# Shaping a minibinder for a Sphingomonas EpsI domain protein

Our target is the methanolan biosynthesis EpsI domain-containing protein from Sphingomonas.

Target sequence: MPVPWVFRQPDEGLAAPDILCERRAMTIAVLLALAVQAAAPQPSDTPRFRGEGQMRMFDMICNHVFPDDARIAAGMSKIPGARALTPDELRIYLKDDPGRGWTMPAGTSRIVVTIEAPPVHACAVRIGNTDGIIDEGRWQQLLTAAQARSGGDFTVMPPQTFAVGDLRTEASGVQKQAADGSAEAYYLLRTSPKNPAAARGYGVELRMVRQLVTAPRR

Starting minibinder: MTLEEYRRMTPEELREYAAKASPEERAALERIGDELWDQFVAGKLSIAEYERLDGEKNPDRFPE

The two are predicted to dock like this:
Amino acid sequence: MPVPWVFRQPDEGLAAPDILCERRAMTIAVLLALAVQAAAPQPSDTPRFRGEGQMRMFDMICNHVFPDDARIAAGMSKIPGARALTPDELRIYLKDDPGRGWTMPAGTSRIVVTIEAPPVHACAVRIGNTDGIIDEGRWQQLLTAAQARSGGDFTVMPPQTFAVGDLRTEASGVQKQAADGSAEAYYLLRTSPKNPAAARGYGVELRMVRQLVTAPRR
Amino acid sequence: MTLEEYRRMTPEELREYAAKASPEERAALERIGDELWDQFVAGKLSIAEYERLDGEKNPDRFPE
Repeated sequence: MPVPWVFRQPDEGLAAPDILCERRAMTIAVLLALAVQAAAPQPSDTPRFRGEGQMRMFDMICNHVFPDDARIAAGMSKIPGARALTPDELRIYLKDDPGRGWTMPAGTSRIVVTIEAPPVHACAVRIGNTDGIIDEGRWQQLLTAAQARSGGDFTVMPPQTFAVGDLRTEASGVQKQAADGSAEAYYLLRTSPKNPAAARGYGVELRMVRQLVTAPRR
Repeated sequence: MTLEEYRRMTPEELREYAAKASPEERAALERIGDELWDQFVAGKLSIAEYERLDGEKNPDRFPE
């Protein structure tokens, strides 16, 4: 029997309880805090392949180096313009979950990389105030290769849509859960205004996530 | 395959290698990716050099 995805959206964008891996849940829950973005209405003058740069960064960091958080942090320290998120900034993305994060420039936007610590060990690459365009075929190629590296047996989860206030999030991905309750997932999330005309200065947030969930102790 | 052998290959040679890679050869390319990251962390590669060299490992996924 398929199990739907379970997501929690932060109310007002600042607080979200942890999504717990319930004993009956086959879905890895992802907690997403919307970035507090500058109200800067920006016609897109960025290259058409902006989402492809995000995919490359996700592949380099979350797909290959993760889950070695220390190696990720060492690499972040070498990227020009990158800086660690302050604790207040990190709470926007992770709420009370332990973790780390960095922000760095990406053209006229900023990339945010976050790591959430076990037992829901997660790596995310996030870009806010973007046009949200990616090459869907290349995203699927990335997922196919990642699933093969992880031994296969992933389930494609049905796309889900959430609404929080004036925002709508579309989420999709693949998951697998082992019999011991450990799990692995890859997600793509798009958050956009329900009414684009009313949402001046608020663009699309695009988030790519890999999660490794530790089996519960028995 | 060593990282030095990888860096001596032309983009065309890498494309041909990747197109015909066995599972063992694909695993070797993954290990090269790990070595490239470690060289980047050590300051032996800039981020731009790392991105270029790592991208050549997967030319069909990240074409220029």

Every structure and outcome here is computed, and none of the predicted effects on binding has been checked by experiment.

## Helix 3 and its neighbours

We begin by changing binder alanine 28 to glutamate, which is predicted to be neutral. Neither side chain at this helix 3 position makes a lasting contact with the target. The binder does shift, bringing its Glu12 against target Gln141 and its Ile47 against target Gly53 and Ile111, but with no net benefit. The starting design remains our reference, the best design so far, on which each mutant is built and against which it is judged.

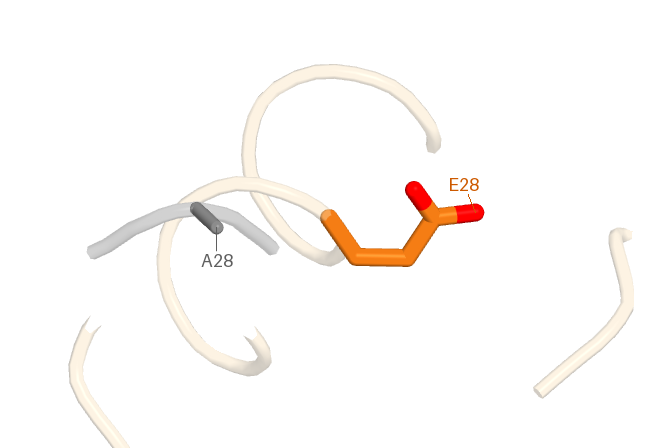
Binder alanine 28 to glutamate, with no target residue near enough to draw; in the close-ups, old side chains are gray, new ones orange and target residues blue. Throughout, dashed lines are the polar contacts of just the one model drawn; only those that persist from model to model count as bonds in the text.

Next, take phenylalanine 40 to leucine, also in helix 3. This mutant ranks lower. The binder's aromatic ring rests on target Gly75 and Lys78, and with leucine the binder cannot be placed reliably. Glycine leaves a helix backbone exposed, so a flat ring plausibly covers this spot better than a smaller, branched side chain.

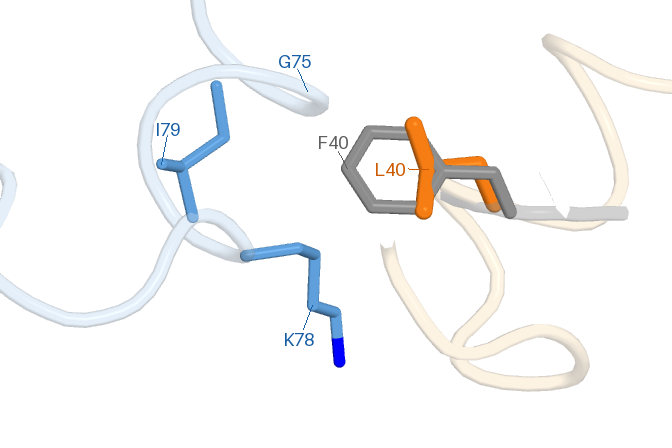
Phenylalanine 40 to leucine, laid onto the reference pose beside target Gly75, Lys78 and Ile79.

Now we combine valine 41 to tryptophan with tyrosine 50 to glutamate, for a large predicted loss. In the reference, Val41 sits against target Ala74, and Tyr50, in helix 4, against target Met60. The mutant's position is uncertain. Tryptophan may crowd the first site, while glutamate offers a charge to a nonpolar methionine, but we cannot separate their effects.

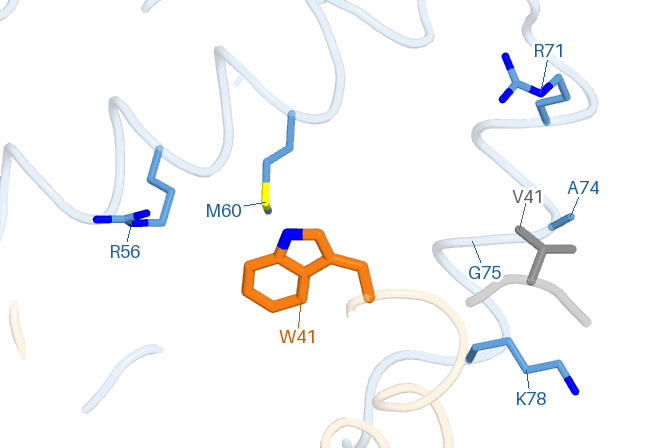
Valine 41 to tryptophan, laid onto the reference pose, with target residues including Met60, Ala74 and Lys78.

## The C-terminal loop and the helical face

Glycine 55 to isoleucine, together with proline 63 to isoleucine, is expected to hurt. Both are binder loop positions: Gly55 has no regular partner on the target, while Pro63 leans on target Arg138. No dependable arrangement emerges for the mutant. Glycine permits unusual backbone angles and proline restricts them, so replacing both may alter the loop's shape.

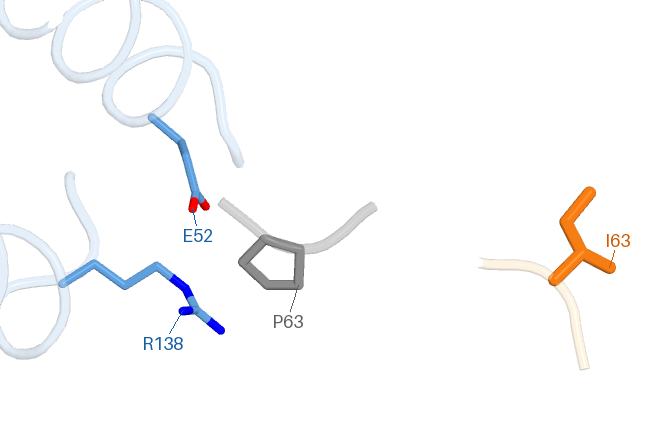
Proline 63 to isoleucine, overlaid on the reference pose near target Glu52 and Arg138.

What about aspartate 34 to arginine with valine 41 to glutamate? This helix 3 pair ranks far lower. Binder Asp34 only grazes target His64 and Arg71, and Val41 meets target Ala74. We have no trustworthy contacts for the mutant, but the new arginine might be repelled by Arg71, and glutamate seems a poor partner for alanine's methyl group.

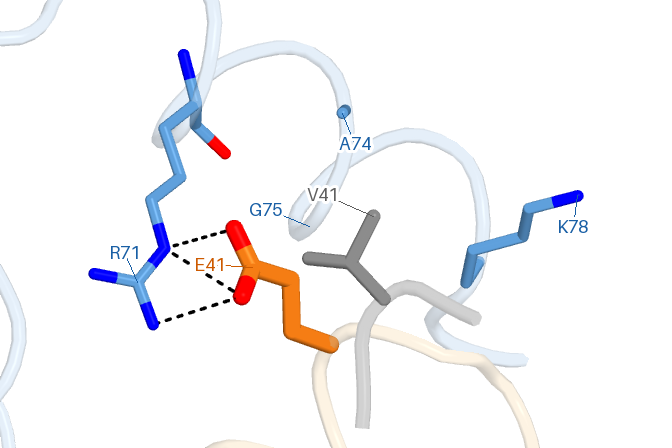
Valine 41 to glutamate, with target Arg71, Ala74, Gly75 and Lys78.

Valine 41 to methionine plus phenylalanine 62 to leucine is predicted to be deleterious. This alters both the contact with target Ala74 and the loop ring that lies across target Met55, Arg56 and Asp59, and the docking becomes uncertain. Both replacements are hydrophobic, which suggests that shape also matters at one or both sites.

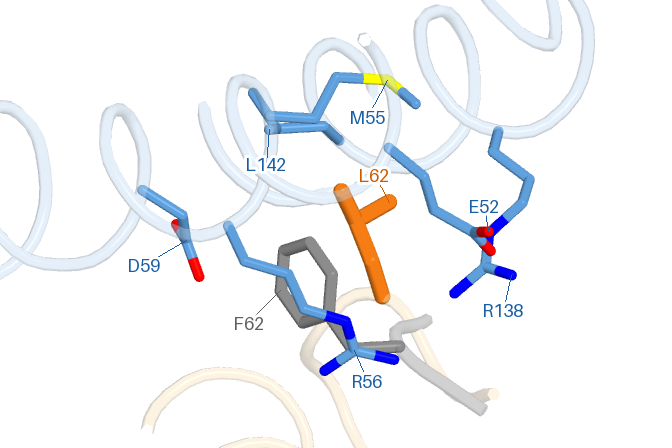
Phenylalanine 62 to leucine, among target residues including Met55, Arg56 and Asp59.

## Helix 4 and the residues around it

We turn to isoleucine 47 to phenylalanine with glutamate 64 to arginine, a large predicted gain. In binder helix 4, Ile47 touches target Pro80; the phenylalanine keeps that contact and also reaches Met57 and Ile79. At the binder's tip, where Glu64 has no stable partner, Arg64 makes a backbone hydrogen bond with target Arg138. As the pose shifts, binder Arg61 meets and hydrogen-bonds to target His64, and binder Phe62 reaches target Leu142.

A larger ring filling a nonpolar patch is an attractive explanation, although neither mutation is tested alone. We carry both forward in the new reference.

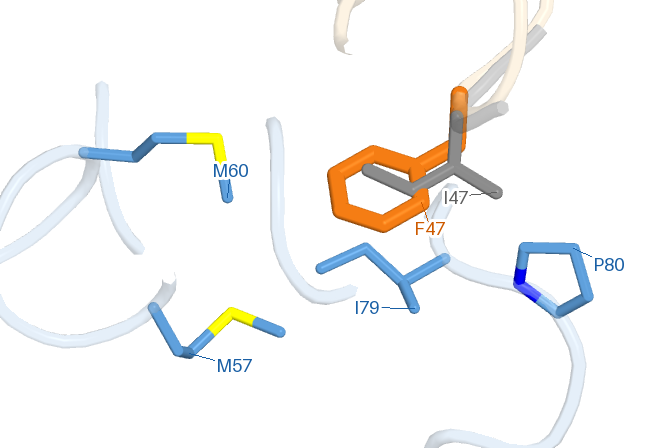
Isoleucine 47 to phenylalanine, with target Met57, Met60, Ile79 and Pro80.

From there, tryptophan 37 to serine with glycine 43 to tryptophan ranks far lower. Binder Trp37, in helix 3, covers target Val65, Arg71 and Gly75 and hydrogen-bonds to the Arg71 backbone. Binder Gly43, in the loop before helix 4, has no lasting contact. The mutant cannot be positioned with confidence. Serine is probably too small to stand in for the indole ring, though a bulky residue in the loop could also contribute.

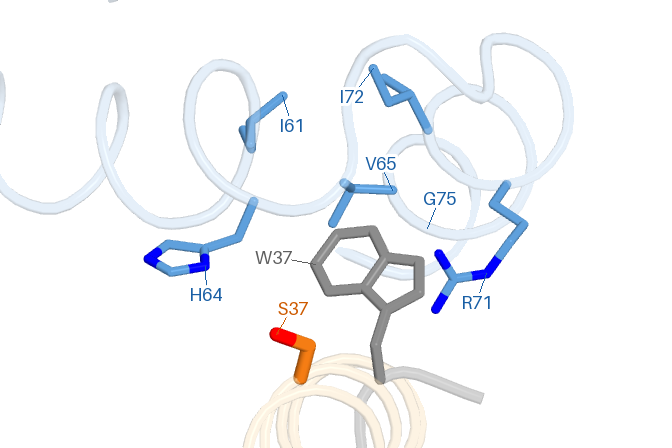
Tryptophan 37 to serine, laid onto the reference pose, with target residues including Val65, Arg71 and Gly75.

## Along the contact face of helix 3

Consider phenylalanine 40 to tryptophan on its own. It is predicted to be strongly deleterious. The bigger ring retains target Gly75 and Lys78 and adds Ile79, and binder Glu30 gains a hydrogen bond to target His64. However, binder Phe47 loses target Met57, and binder Arg61 lets go of His64. The extra bulk may disturb the fit elsewhere. Since leucine also ranks lower, this site appears to prefer phenylalanine's particular size and shape.

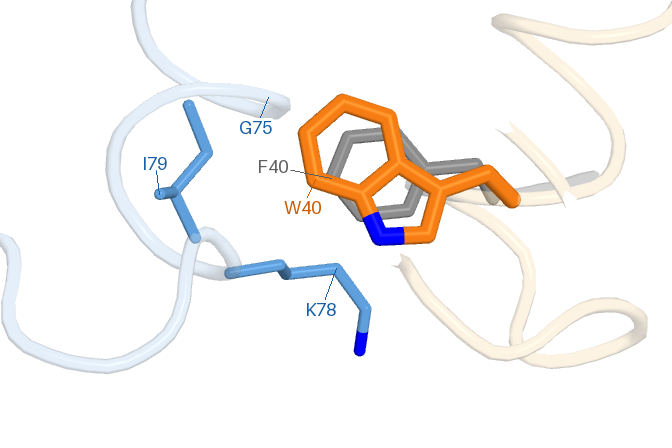
Phenylalanine 40 to tryptophan, beside target Gly75, Lys78 and Ile79.

Changing aspartate 38 to valine and arginine 61 to isoleucine is expected to hurt badly. In the reference, Asp38 forms a salt bridge with target Arg71, and the loop's Arg61 lies against target His64 and hydrogen-bonds to it. Neither nonpolar side chain can supply those polar interactions, and the mutant's placement is unresolved. We cannot tell from this pair which mutation matters more.

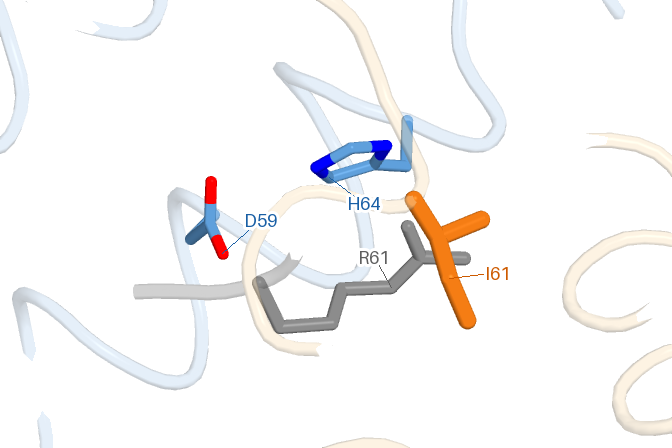
Arginine 61 to isoleucine, overlaid on the reference pose near target Asp59 and His64.

With valine 41 to leucine alone, we see a predicted loss. Binder Val41 touches target Ala74 and has a backbone hydrogen bond with target Lys78. Leucine keeps Ala74 and reaches target Arg71, but that hydrogen bond disappears, as does a salt bridge from binder Asp34 to Arg71. A new contact between binder Glu51 and target Arg56 does not compensate. Even a little extra length seems unwelcome here.

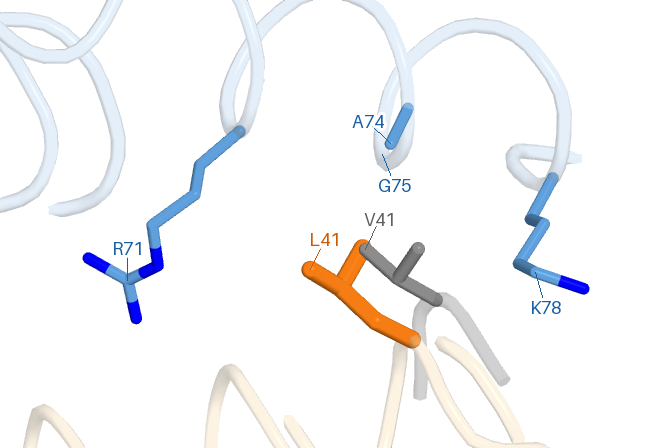
Valine 41 to leucine, with target Arg71, Ala74, Gly75 and Lys78.

Earlier in the same helix, glutamate 30 to proline is predicted to be beneficial. Binder Glu30 only brushes target His64 and Arg149, and proline makes no consistent contact in this mutant, so the contacts do not explain the result. An effect on the helix's local shape is possible. Pro30 joins Phe47 and Arg64 in the reference.

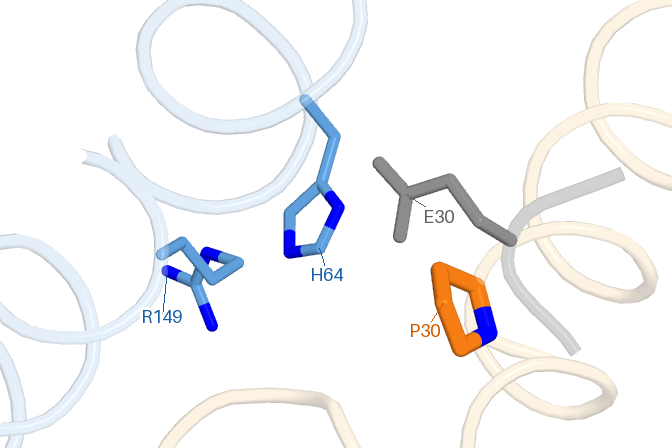
Glutamate 30 to proline, near target His64 and Arg149.

## Between the helical face and the tail

Our next mutant pairs tyrosine 50 to isoleucine with phenylalanine 62 to glutamine, and it ranks far lower. Binder position 50 trades target Met60 for Arg56. Binder Phe62 contacts target Met55, Asp59, Arg138 and Leu142 in the reference, with a backbone hydrogen bond to Asp59; glutamine holds none of these. The binder adopts a different pose, suggesting that one or both rings help set its orientation.

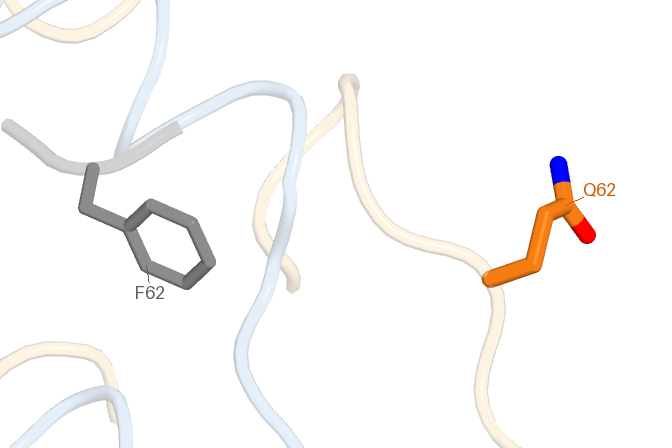
Phenylalanine 62 to glutamine, with the old binder laid onto the new pose and no target residue close enough to draw.

Back in helix 3, aspartate 34 to serine with aspartate 38 to glycine is expected to help. Both aspartates form salt bridges with target Arg71 in the reference. Afterwards, binder Ser34 rests against target His64, and Gly38 only skims Arg71. The pose shifts, and Tyr6 in binder helix 1 settles against His64, hydrogen-bonding to it and to target Arg149. Meanwhile, binder Arg61 loses His64, and binder Phe62 loses its backbone hydrogen bond with target Asp59.

Why might giving up salt bridges pay? Exposed ones often contribute little because water competes for the charges, and smaller side chains may allow a better overall fit. Both mutations enter the reference, and the credit belongs to the pair.

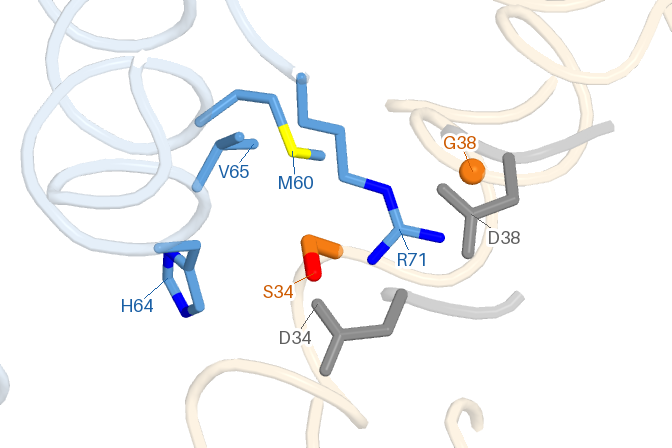
Aspartate 34 to serine and aspartate 38 to glycine, with target Met60, His64, Val65 and Arg71.

Valine 41 to arginine with proline 63 to valine gives a large predicted loss. In the reference, Val41 still meets target Ala74 and keeps its backbone hydrogen bond with Lys78, whereas Pro63 hardly reaches target Gln141. The mutant has no reliable docked position. A long, charged residue at 41 is the likelier cause, given the result with leucine, but the loop mutation may contribute.

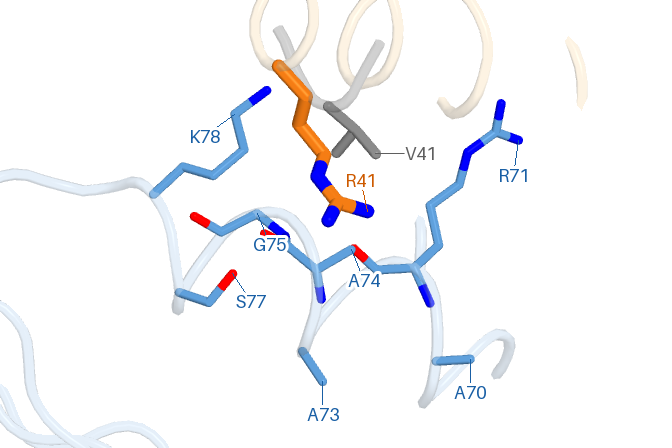
Valine 41 to arginine, laid onto the reference pose, with target residues including Arg71, Ala74 and Lys78.

## The binder's C-terminal residues

Proline 63 to histidine with arginine 64 to asparagine ranks about the same. Histidine, like proline, makes only glancing contact with target Gln141, and neither residue at binder position 64 engages the target steadily. In this pose the tip appears tolerant, and we leave the reference unchanged.

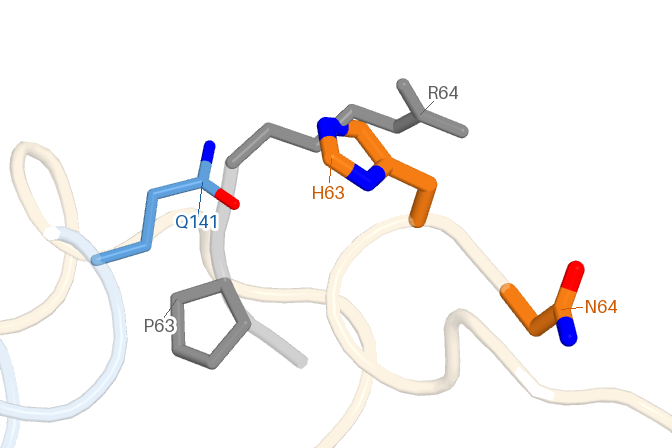
Proline 63 to histidine and arginine 64 to asparagine near target Gln141, with the old binder laid onto the new pose.

Right beside them, phenylalanine 62 to isoleucine is predicted to be strongly deleterious. The binder's ring lies against target Arg56 and Arg138, whereas isoleucine scarcely reaches Arg138. The pose shifts, and binder Tyr6 loses target His64 and Arg149. Binder Asp60 gains a salt bridge to Arg149 and binder Arg61 comes against target Asp59, without making up the difference. The broad ring probably suits the long arginine side chains and helps hold a pose that keeps helix 1 engaged.

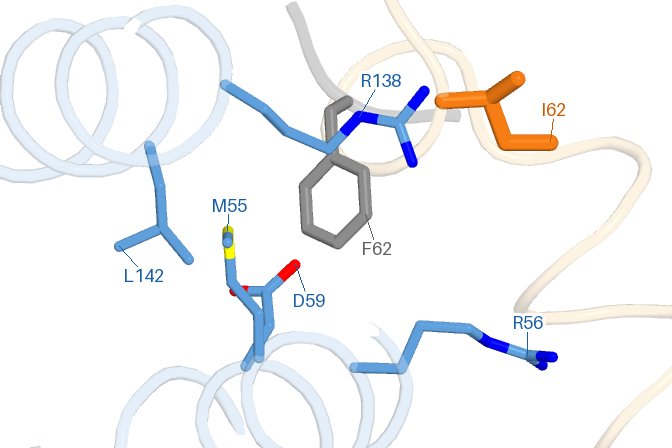
Phenylalanine 62 to isoleucine, with target Met55, Arg56, Asp59, Arg138 and Leu142.

## The whole interface

The best design overall ranks far higher than the start, and its interface is modelled with confidence. It carries glutamate 30 to proline, aspartate 34 to serine, aspartate 38 to glycine, isoleucine 47 to phenylalanine and glutamate 64 to arginine.

Final sequence: MTLEEYRRMTPEELREYAAKASPEERAALPRIGSELWGQFVAGKLSFAEYERLDGEKNPDRFPR

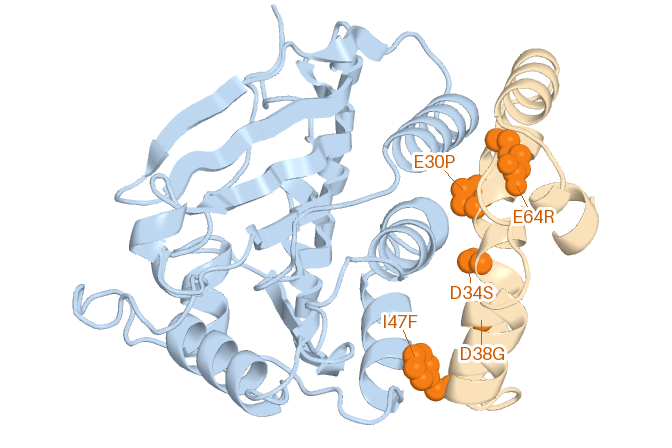
The final complex, with the target pale blue, the binder pale orange and side chains that differ from the start as orange spheres.

So what does this target want? The predictions favor an aromatic binding face. Binder Trp37 sits among target Met60, Ile61, Val65, Arg71, Ile72 and Gly75. Phe40 covers target Gly75, Lys78 and Ile79, Phe47 meets target Ile79 and Pro80, and Tyr50 meets target Met60. From the loop, Phe62 lies against target Arg56 and Arg138. Single mutations give the clearest support for phenylalanine at 40 and 62, and for compact valine at 41, opposite target Ala74. The case for the other rings rests on paired mutations.

Around that face, the predictions favor proline at binder position 30, which touches target His64 in the final model, and small residues at 34 and 38 together. That model also has binder Tyr6 hydrogen-bonding to target His64 and Arg149, and nonpolar residues of binder helix 2 lying along the target helix that carries Ala145 and Ala148. Salt bridges link binder Asp54 to target Arg56 and binder Arg61 to target Asp59.

The predictions argue against enlarging or charging position 41, resizing the ring at 40, or swapping the interface aromatics for aliphatic or polar side chains. They leave more freedom at 63 and 64. Above all, they favor the fit of the whole face: a mutant can add a contact and rank lower, or give up salt bridges and rank higher.